# A nanobody against a streptococcal Rho N-terminal domain protein

The target was a Rho termination factor N-terminal domain-containing protein from Streptococcus.

Target sequence: MKKYIKENQVYTVQEGSELETQLIADGFEELAEDAKSELGKLNVKELTALALSHGLEVPEKAKKPEILKLLESNGVTIDE

Starting nanobody, numbered sequentially along the chain: EVQLVESGGGLVQAGGSLRLSCVASGITISRRYMAWYRQPPGNERDWVATILRTRPIYADSVKGRFTVSRDNAKNTLYLQMNSLEPEDTATYYCWDRRYDIWGQGTLVTVSS

All structures here were predicted, and every binding outcome was computed from them rather than measured.

## CDR2 and the target's helical face

The first design, L52Y in CDR2, was a poorer predicted binder than the starting nanobody. The leucine had rested against target L42 and I78, whereas the tyrosine variant could not be docked with confidence. Its polar hydroxyl may have been awkward beside these hydrophobic side chains, but without a reliable structure that remained a guess. Leucine was retained.

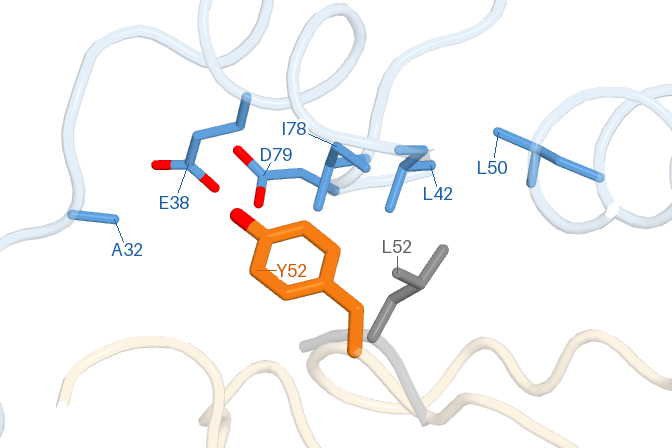
L52Y laid onto the parent pose near target E38, L42, L50 and I78, with the old side chain gray, the new one orange and target residues blue. The close-ups each come from a single predicted structure, whose polar contacts are dashed; the discussion ignores those that don't recur across predictions.

I57L, further along CDR2, left predicted binding about the same. Both isomers lay against the target's helical residues E46, A49 and L50, so the different branch point seemed to matter little. Elsewhere, binder Y37 gained a hydrogen bond to target N43 and binder R98 met target K2, while binder L52 and R55 lost touch with target L42 and H54, respectively. The parent sequence kept its isoleucine.

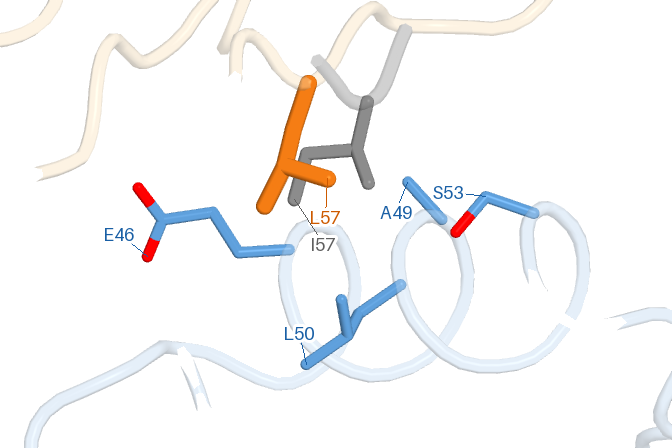
I57L beside target E46, A49, L50 and S53.

At the same position, I57M was disfavored by the calculation and was dropped. The packing of isoleucine on the target helix gave way to an uncertain binding mode. Methionine is also hydrophobic, but it is longer, unbranched and more flexible, which suggested that this surface suited a compact, branched side chain.

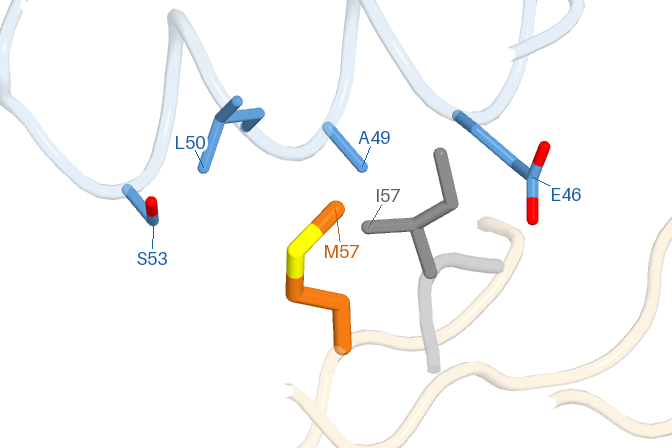
I57M with target E46, A49, L50 and S53.

## The CDR1 and CDR3 flanks and the CDR2 turn

Y33L in CDR1 gave a better predicted binder. The tyrosine had contacted target E38 and I78, and the leucine kept only I78. A smaller aliphatic group may have fitted more easily beside the hydrophobic part of the site, although the contacts alone did not account for the gain. This design became the parent sequence.

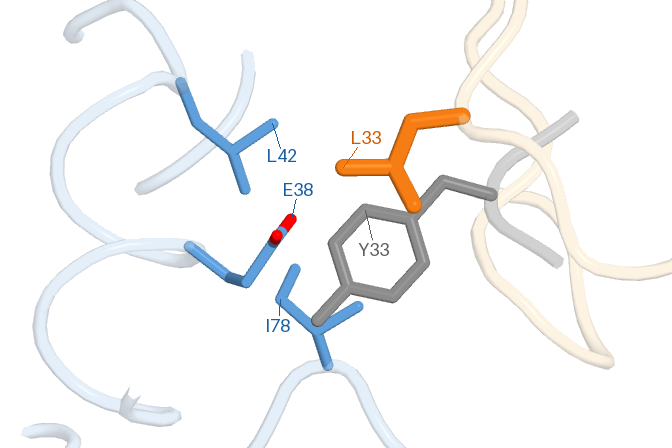
Y33L near target E38, L42 and I78.

The CDR3 mutation R98V made no appreciable difference to the calculation. Arginine had formed a salt bridge with target E15, but had also sat close to the like charge of target K2. Valine still touched E15 while giving up both the attraction and the repulsion, which may have roughly cancelled. Arginine stayed in the parent sequence.

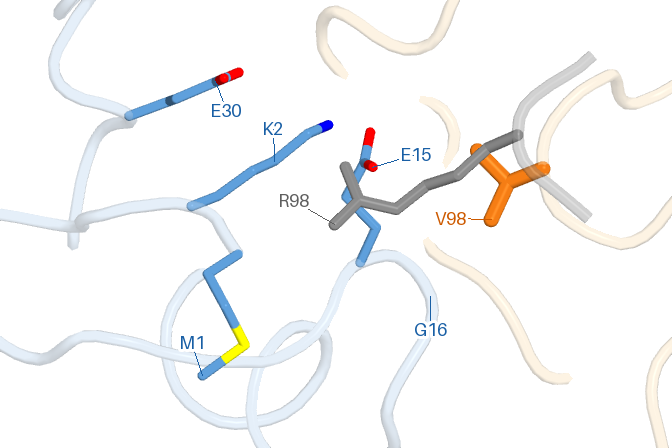
R98V among target M1, K2, E15, G16 and E30.

The calculation favored T54N in CDR2, and the mutation was carried forward. Threonine had only grazed target D79, and asparagine made no persistent contact with the target, so the benefit was probably indirect. Asparagine readily adopts turn conformations that are difficult for a β-branched residue, and it may have let the loop settle differently.

The surrounding contacts did change. Binder L33 moved from target I78 to K41, binder L52 reached target E38, and binder R55 reached target L50. Salt bridges from binder D46 to target K45 and from binder R97 to target E46 disappeared, evidently without outweighing the benefit.

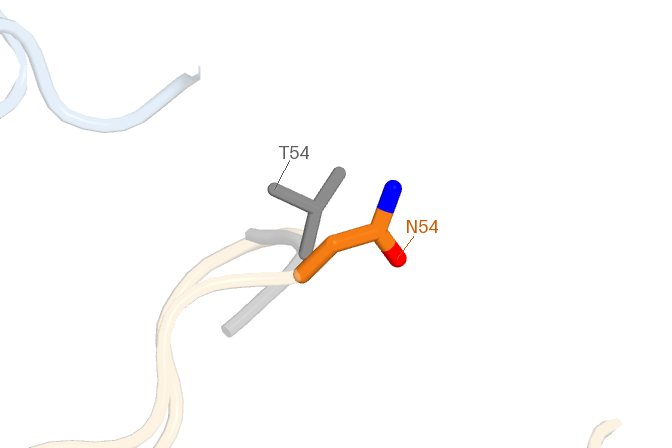
T54N with the old binder laid onto the new pose and no target residue close enough to be drawn.

R97W, in CDR3, produced a far poorer predicted binder and was discarded. The arginine had lain along target K41 and donated a hydrogen bond to its backbone. With tryptophan, no dependable pose emerged. A rigid indole probably could not reproduce the reach of a flexible chain tipped with hydrogen-bond donors.

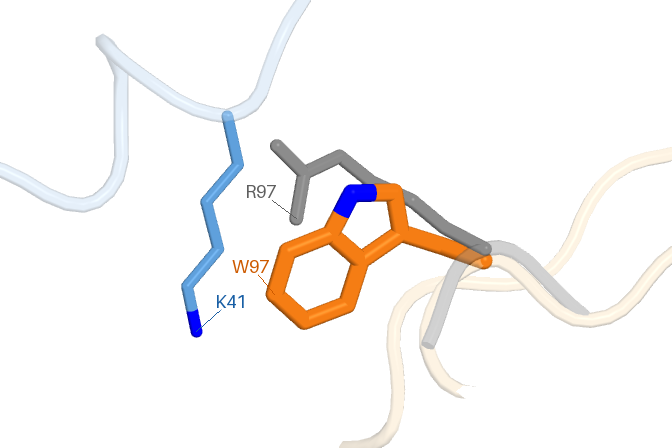
R97W laid onto the parent pose beside target K41.

A smaller ring at that position, R97F, was also strongly disfavored by the calculation. Phenylalanine has no side-chain donor to offer the backbone of target K41, and the placement of the nanobody was again uncertain. Together, the two aromatic designs suggested that nonpolar surface could not stand in for this arginine, which was kept.

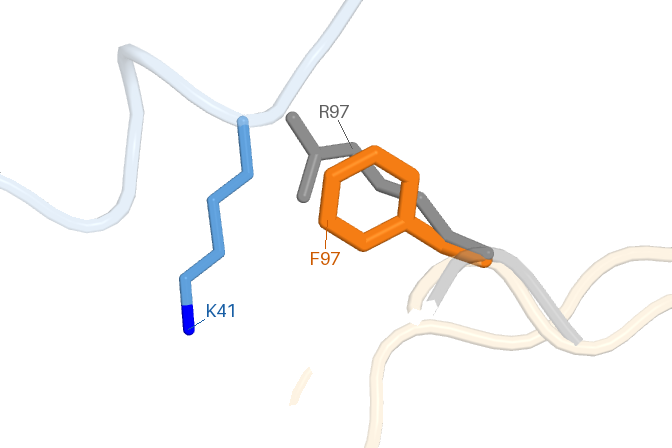
R97F overlaid on the parent pose next to target K41.

## CDR2 and the target's C-terminal tail

The double mutation R53K/R55K in CDR2 made a much poorer predicted binder. Binder K53 preserved the salt bridge to target D79, but not the arginine's packing on target E38 and I78. Binder R55 had lain against target L50, I78 and E80 and had hydrogen-bonded to the backbone of T77 and E80. Lysine there bonded to target H54 instead, and the whole pose shifted.

Conserving charge had therefore not conserved the interface. Neither mutation could be blamed individually, and both were set aside.

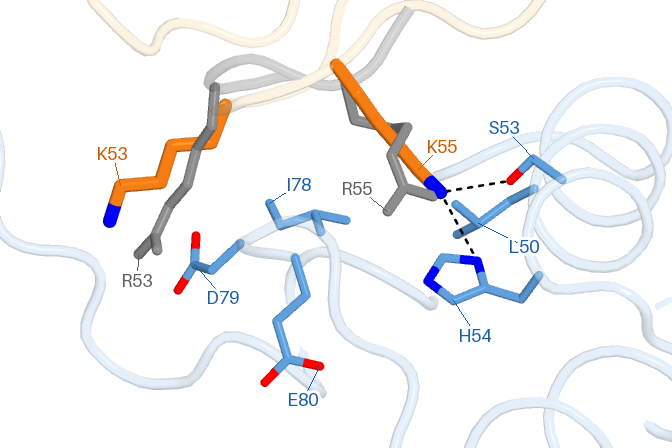
R53K/R55K near target L50, H54, I78, D79 and E80, with the old binder laid onto the new pose.

R55Q alone was favored by the calculation and entered the parent sequence. Glutamine gave up the arginine's backbone hydrogen bonds, but stayed against target L50 and I78 and added contact with D79. Binder N54 now packed on target D79 and formed a backbone-to-backbone hydrogen bond with it, while the salt bridge of binder R53 moved from target D79 to E80. The shorter, neutral side chain may have allowed the loop to lie closer to the target's acidic tail.

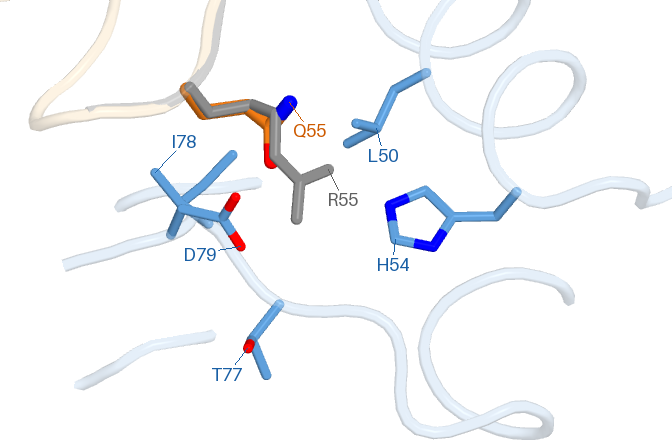
R55Q near target L50, T77, I78 and D79, with the old binder laid onto the new pose.

## The surface around target E38 and K41

L33E/R98E, spanning CDR1 and CDR3, was heavily disfavored by the calculation. Binder L33 had packed on target K41, whereas glutamate sat near the like charge of target E38. In this parent, binder R98 had lain near target K2, hydrogen-bonded to Y4 and formed salt bridges with E20 and E30. Its replacement made no lasting contact.

The pose shifted, restoring the salt bridges to target K45 and E46 but breaking the backbone bond between binder N54 and target D79. Adding acids opposite an acidic surface was a plausible cause, though the two mutations could not be separated. Neither was kept.

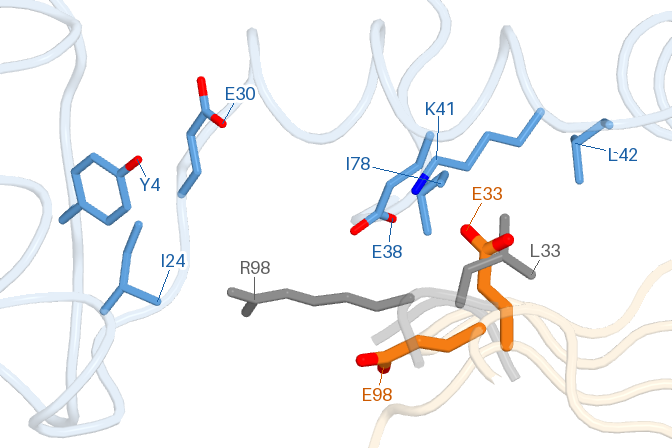
L33E/R98E with target Y4, E30, E38, K41 and L42.

R97W was then tried on the current parent sequence, now containing Q55, and was once more a far poorer predicted binder. As before, the arginine's packing and backbone hydrogen bond at target K41 gave way to an unreliable pose. The change in CDR2 had apparently not relaxed the requirement at this position, and arginine remained.

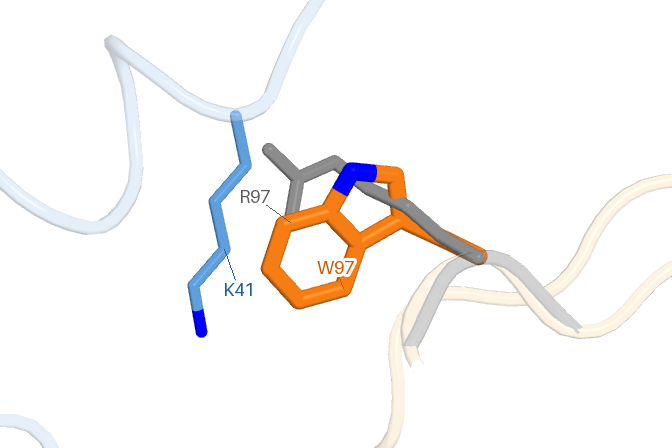
R97W laid onto the pose of the Q55 parent beside target K41.

With L52I in CDR2, the calculation was essentially indifferent. Leucine had touched target E38, L42 and I78, and isoleucine retained E38 and I78. The position seemed to tolerate a differently shaped hydrophobic side chain, even without the L42 contact. The parent sequence was unchanged.

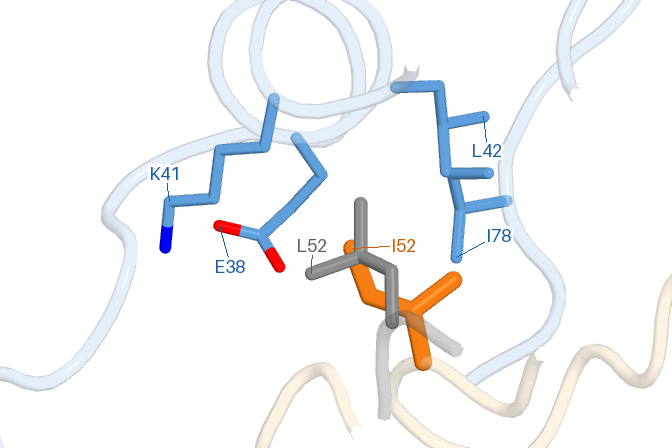
L52I among target E38, K41, L42 and I78.

## The CDR2 contact surface and the CDR3 rim

Q55H yielded a much poorer predicted binder and was not adopted. Glutamine had spanned target L50, I78 and D79, but histidine touched only I78. Neighboring binder N54 also lost its packing and backbone hydrogen bond with target D79. The stiffer ring probably disturbed the close pairing of loop and tail, supporting the view that this pairing depended on the shape of residue 55.

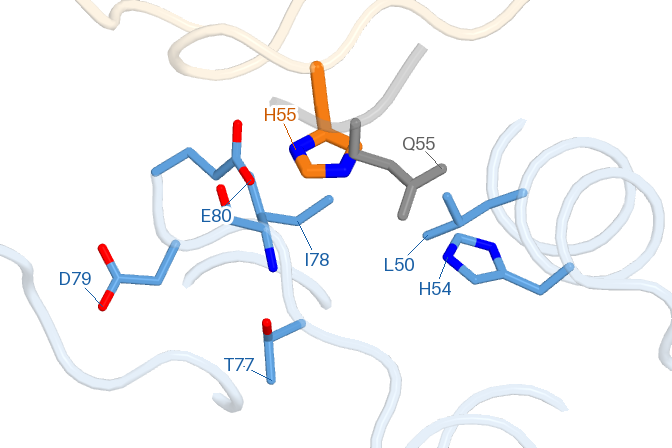
Q55H with target L50, H54, I78, D79 and E80.

The calculation strongly disfavored T50Q, at the base of CDR2. Threonine had packed against target E46 and hydrogen-bonded to it, and the glutamine variant had no well-defined pose. Glutamine can also donate hydrogen bonds, but it was probably too long for a place where a short hydroxyl side chain already reached its partner. Threonine was retained.

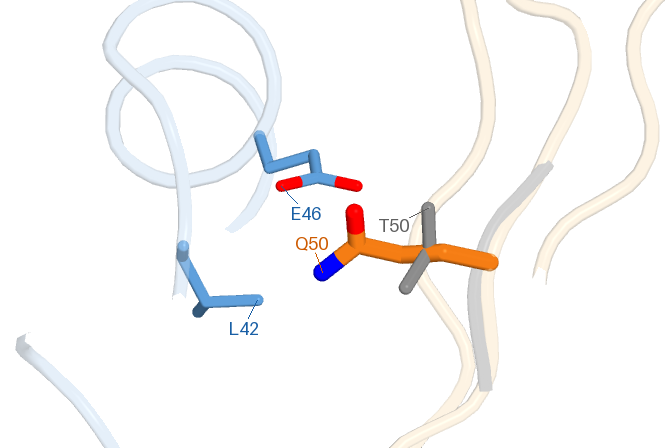
T50Q laid onto the parent pose near target L42 and E46.

Y99D in CDR3 was a poorer predicted binder than the parent sequence. The tyrosine had rested on target I24, while aspartate lost that contact and brought a negative charge near target E15. Binder R32 gained a salt bridge to E15, but contacts also rearranged across CDR2, where binder Q55 let go of target D79. Exchanging hydrophobic packing for charge repulsion was the likely cost, and tyrosine stayed.

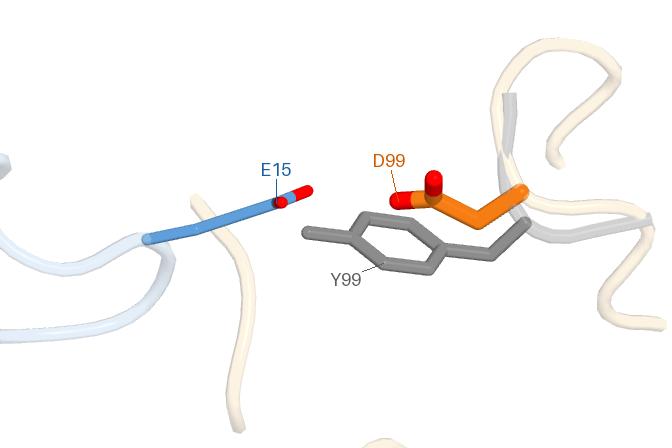
Y99D beside target E15, with the old binder laid onto the new pose.

L52F/R53K, at adjacent CDR2 positions, was favored by the calculation and became the parent sequence. Phenylalanine kept the leucine's contacts with target E38 and I78 and exchanged L42 for K41, while binder L33 took up contact with target L42. Lysine no longer touched target A32, but preserved the arginine's packing on I78 and its salt bridges to E38 and E80. Binder R31 gained a hydrogen bond to the backbone of target E80.

The ring may have filled the space more fully while lysine maintained the charge pairing, but neither mutation was tested alone. The result did show that an aromatic residue could be accommodated at position 52. The earlier L52Y result might have reflected either the hydroxyl or the different parent.

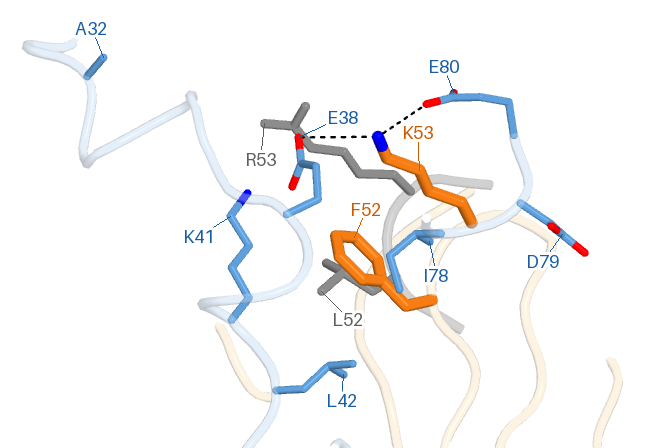
L52F/R53K with target E38, K41, L42, I78, D79 and E80.

## The interface as a whole

The best design carried Y33L/L52F/R53K/T54N/R55Q. It was a far better predicted binder than the starting nanobody, and its interface was modelled with confidence.

Final sequence: EVQLVESGGGLVQAGGSLRLSCVASGITISRRLMAWYRQPPGNERDWVATIFKNQPIYADSVKGRFTVSRDNAKNTLYLQMNSLEPEDTATYYCWDRRYDIWGQGTLVTVSS

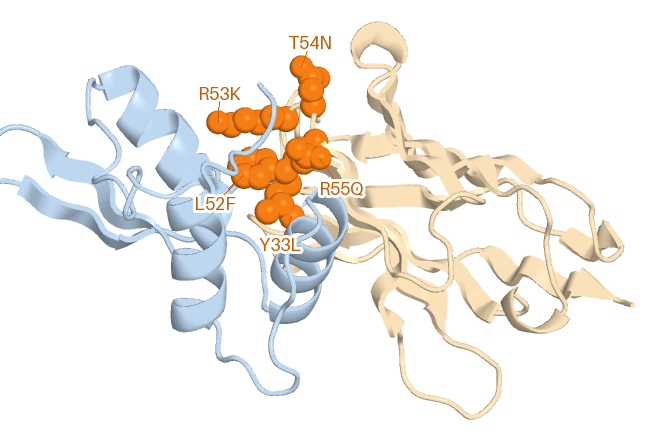
The whole final complex, with the target pale blue, the binder pale orange and the side chains that differ from the start shown as orange spheres.

The predictions favored an interface carried mainly by CDR2, with hydrophobic side chains covering target L42, L50 and I78 and the neighboring helices. Leucine suited binder position 33, and isoleucine or leucine suited 57. Position 52 accepted leucine, isoleucine or, alongside K53, phenylalanine. Framework W47 lay against target K45, E46 and A49 in both the starting and final models, but was never varied.

Around this core, the predictions favored closely fitted polar groups: a short hydroxyl at binder position 50 for target E46, and arginine at 97 for the backbone of target K41. Asparagine at 54 and glutamine at 55 supported backbone pairing with target D79. Arginine or lysine at 53 bridged target E38 and E80, while position 98 tolerated valine as well as arginine.

The calculations argued against aromatic rings at binder position 97, glutamine at 50, tyrosine at 52, histidine at 55, methionine at 57 and paired lysines at 53 and 55. They also disfavored new acids facing the target's glutamates, whether at 99 or at 33 and 98 together.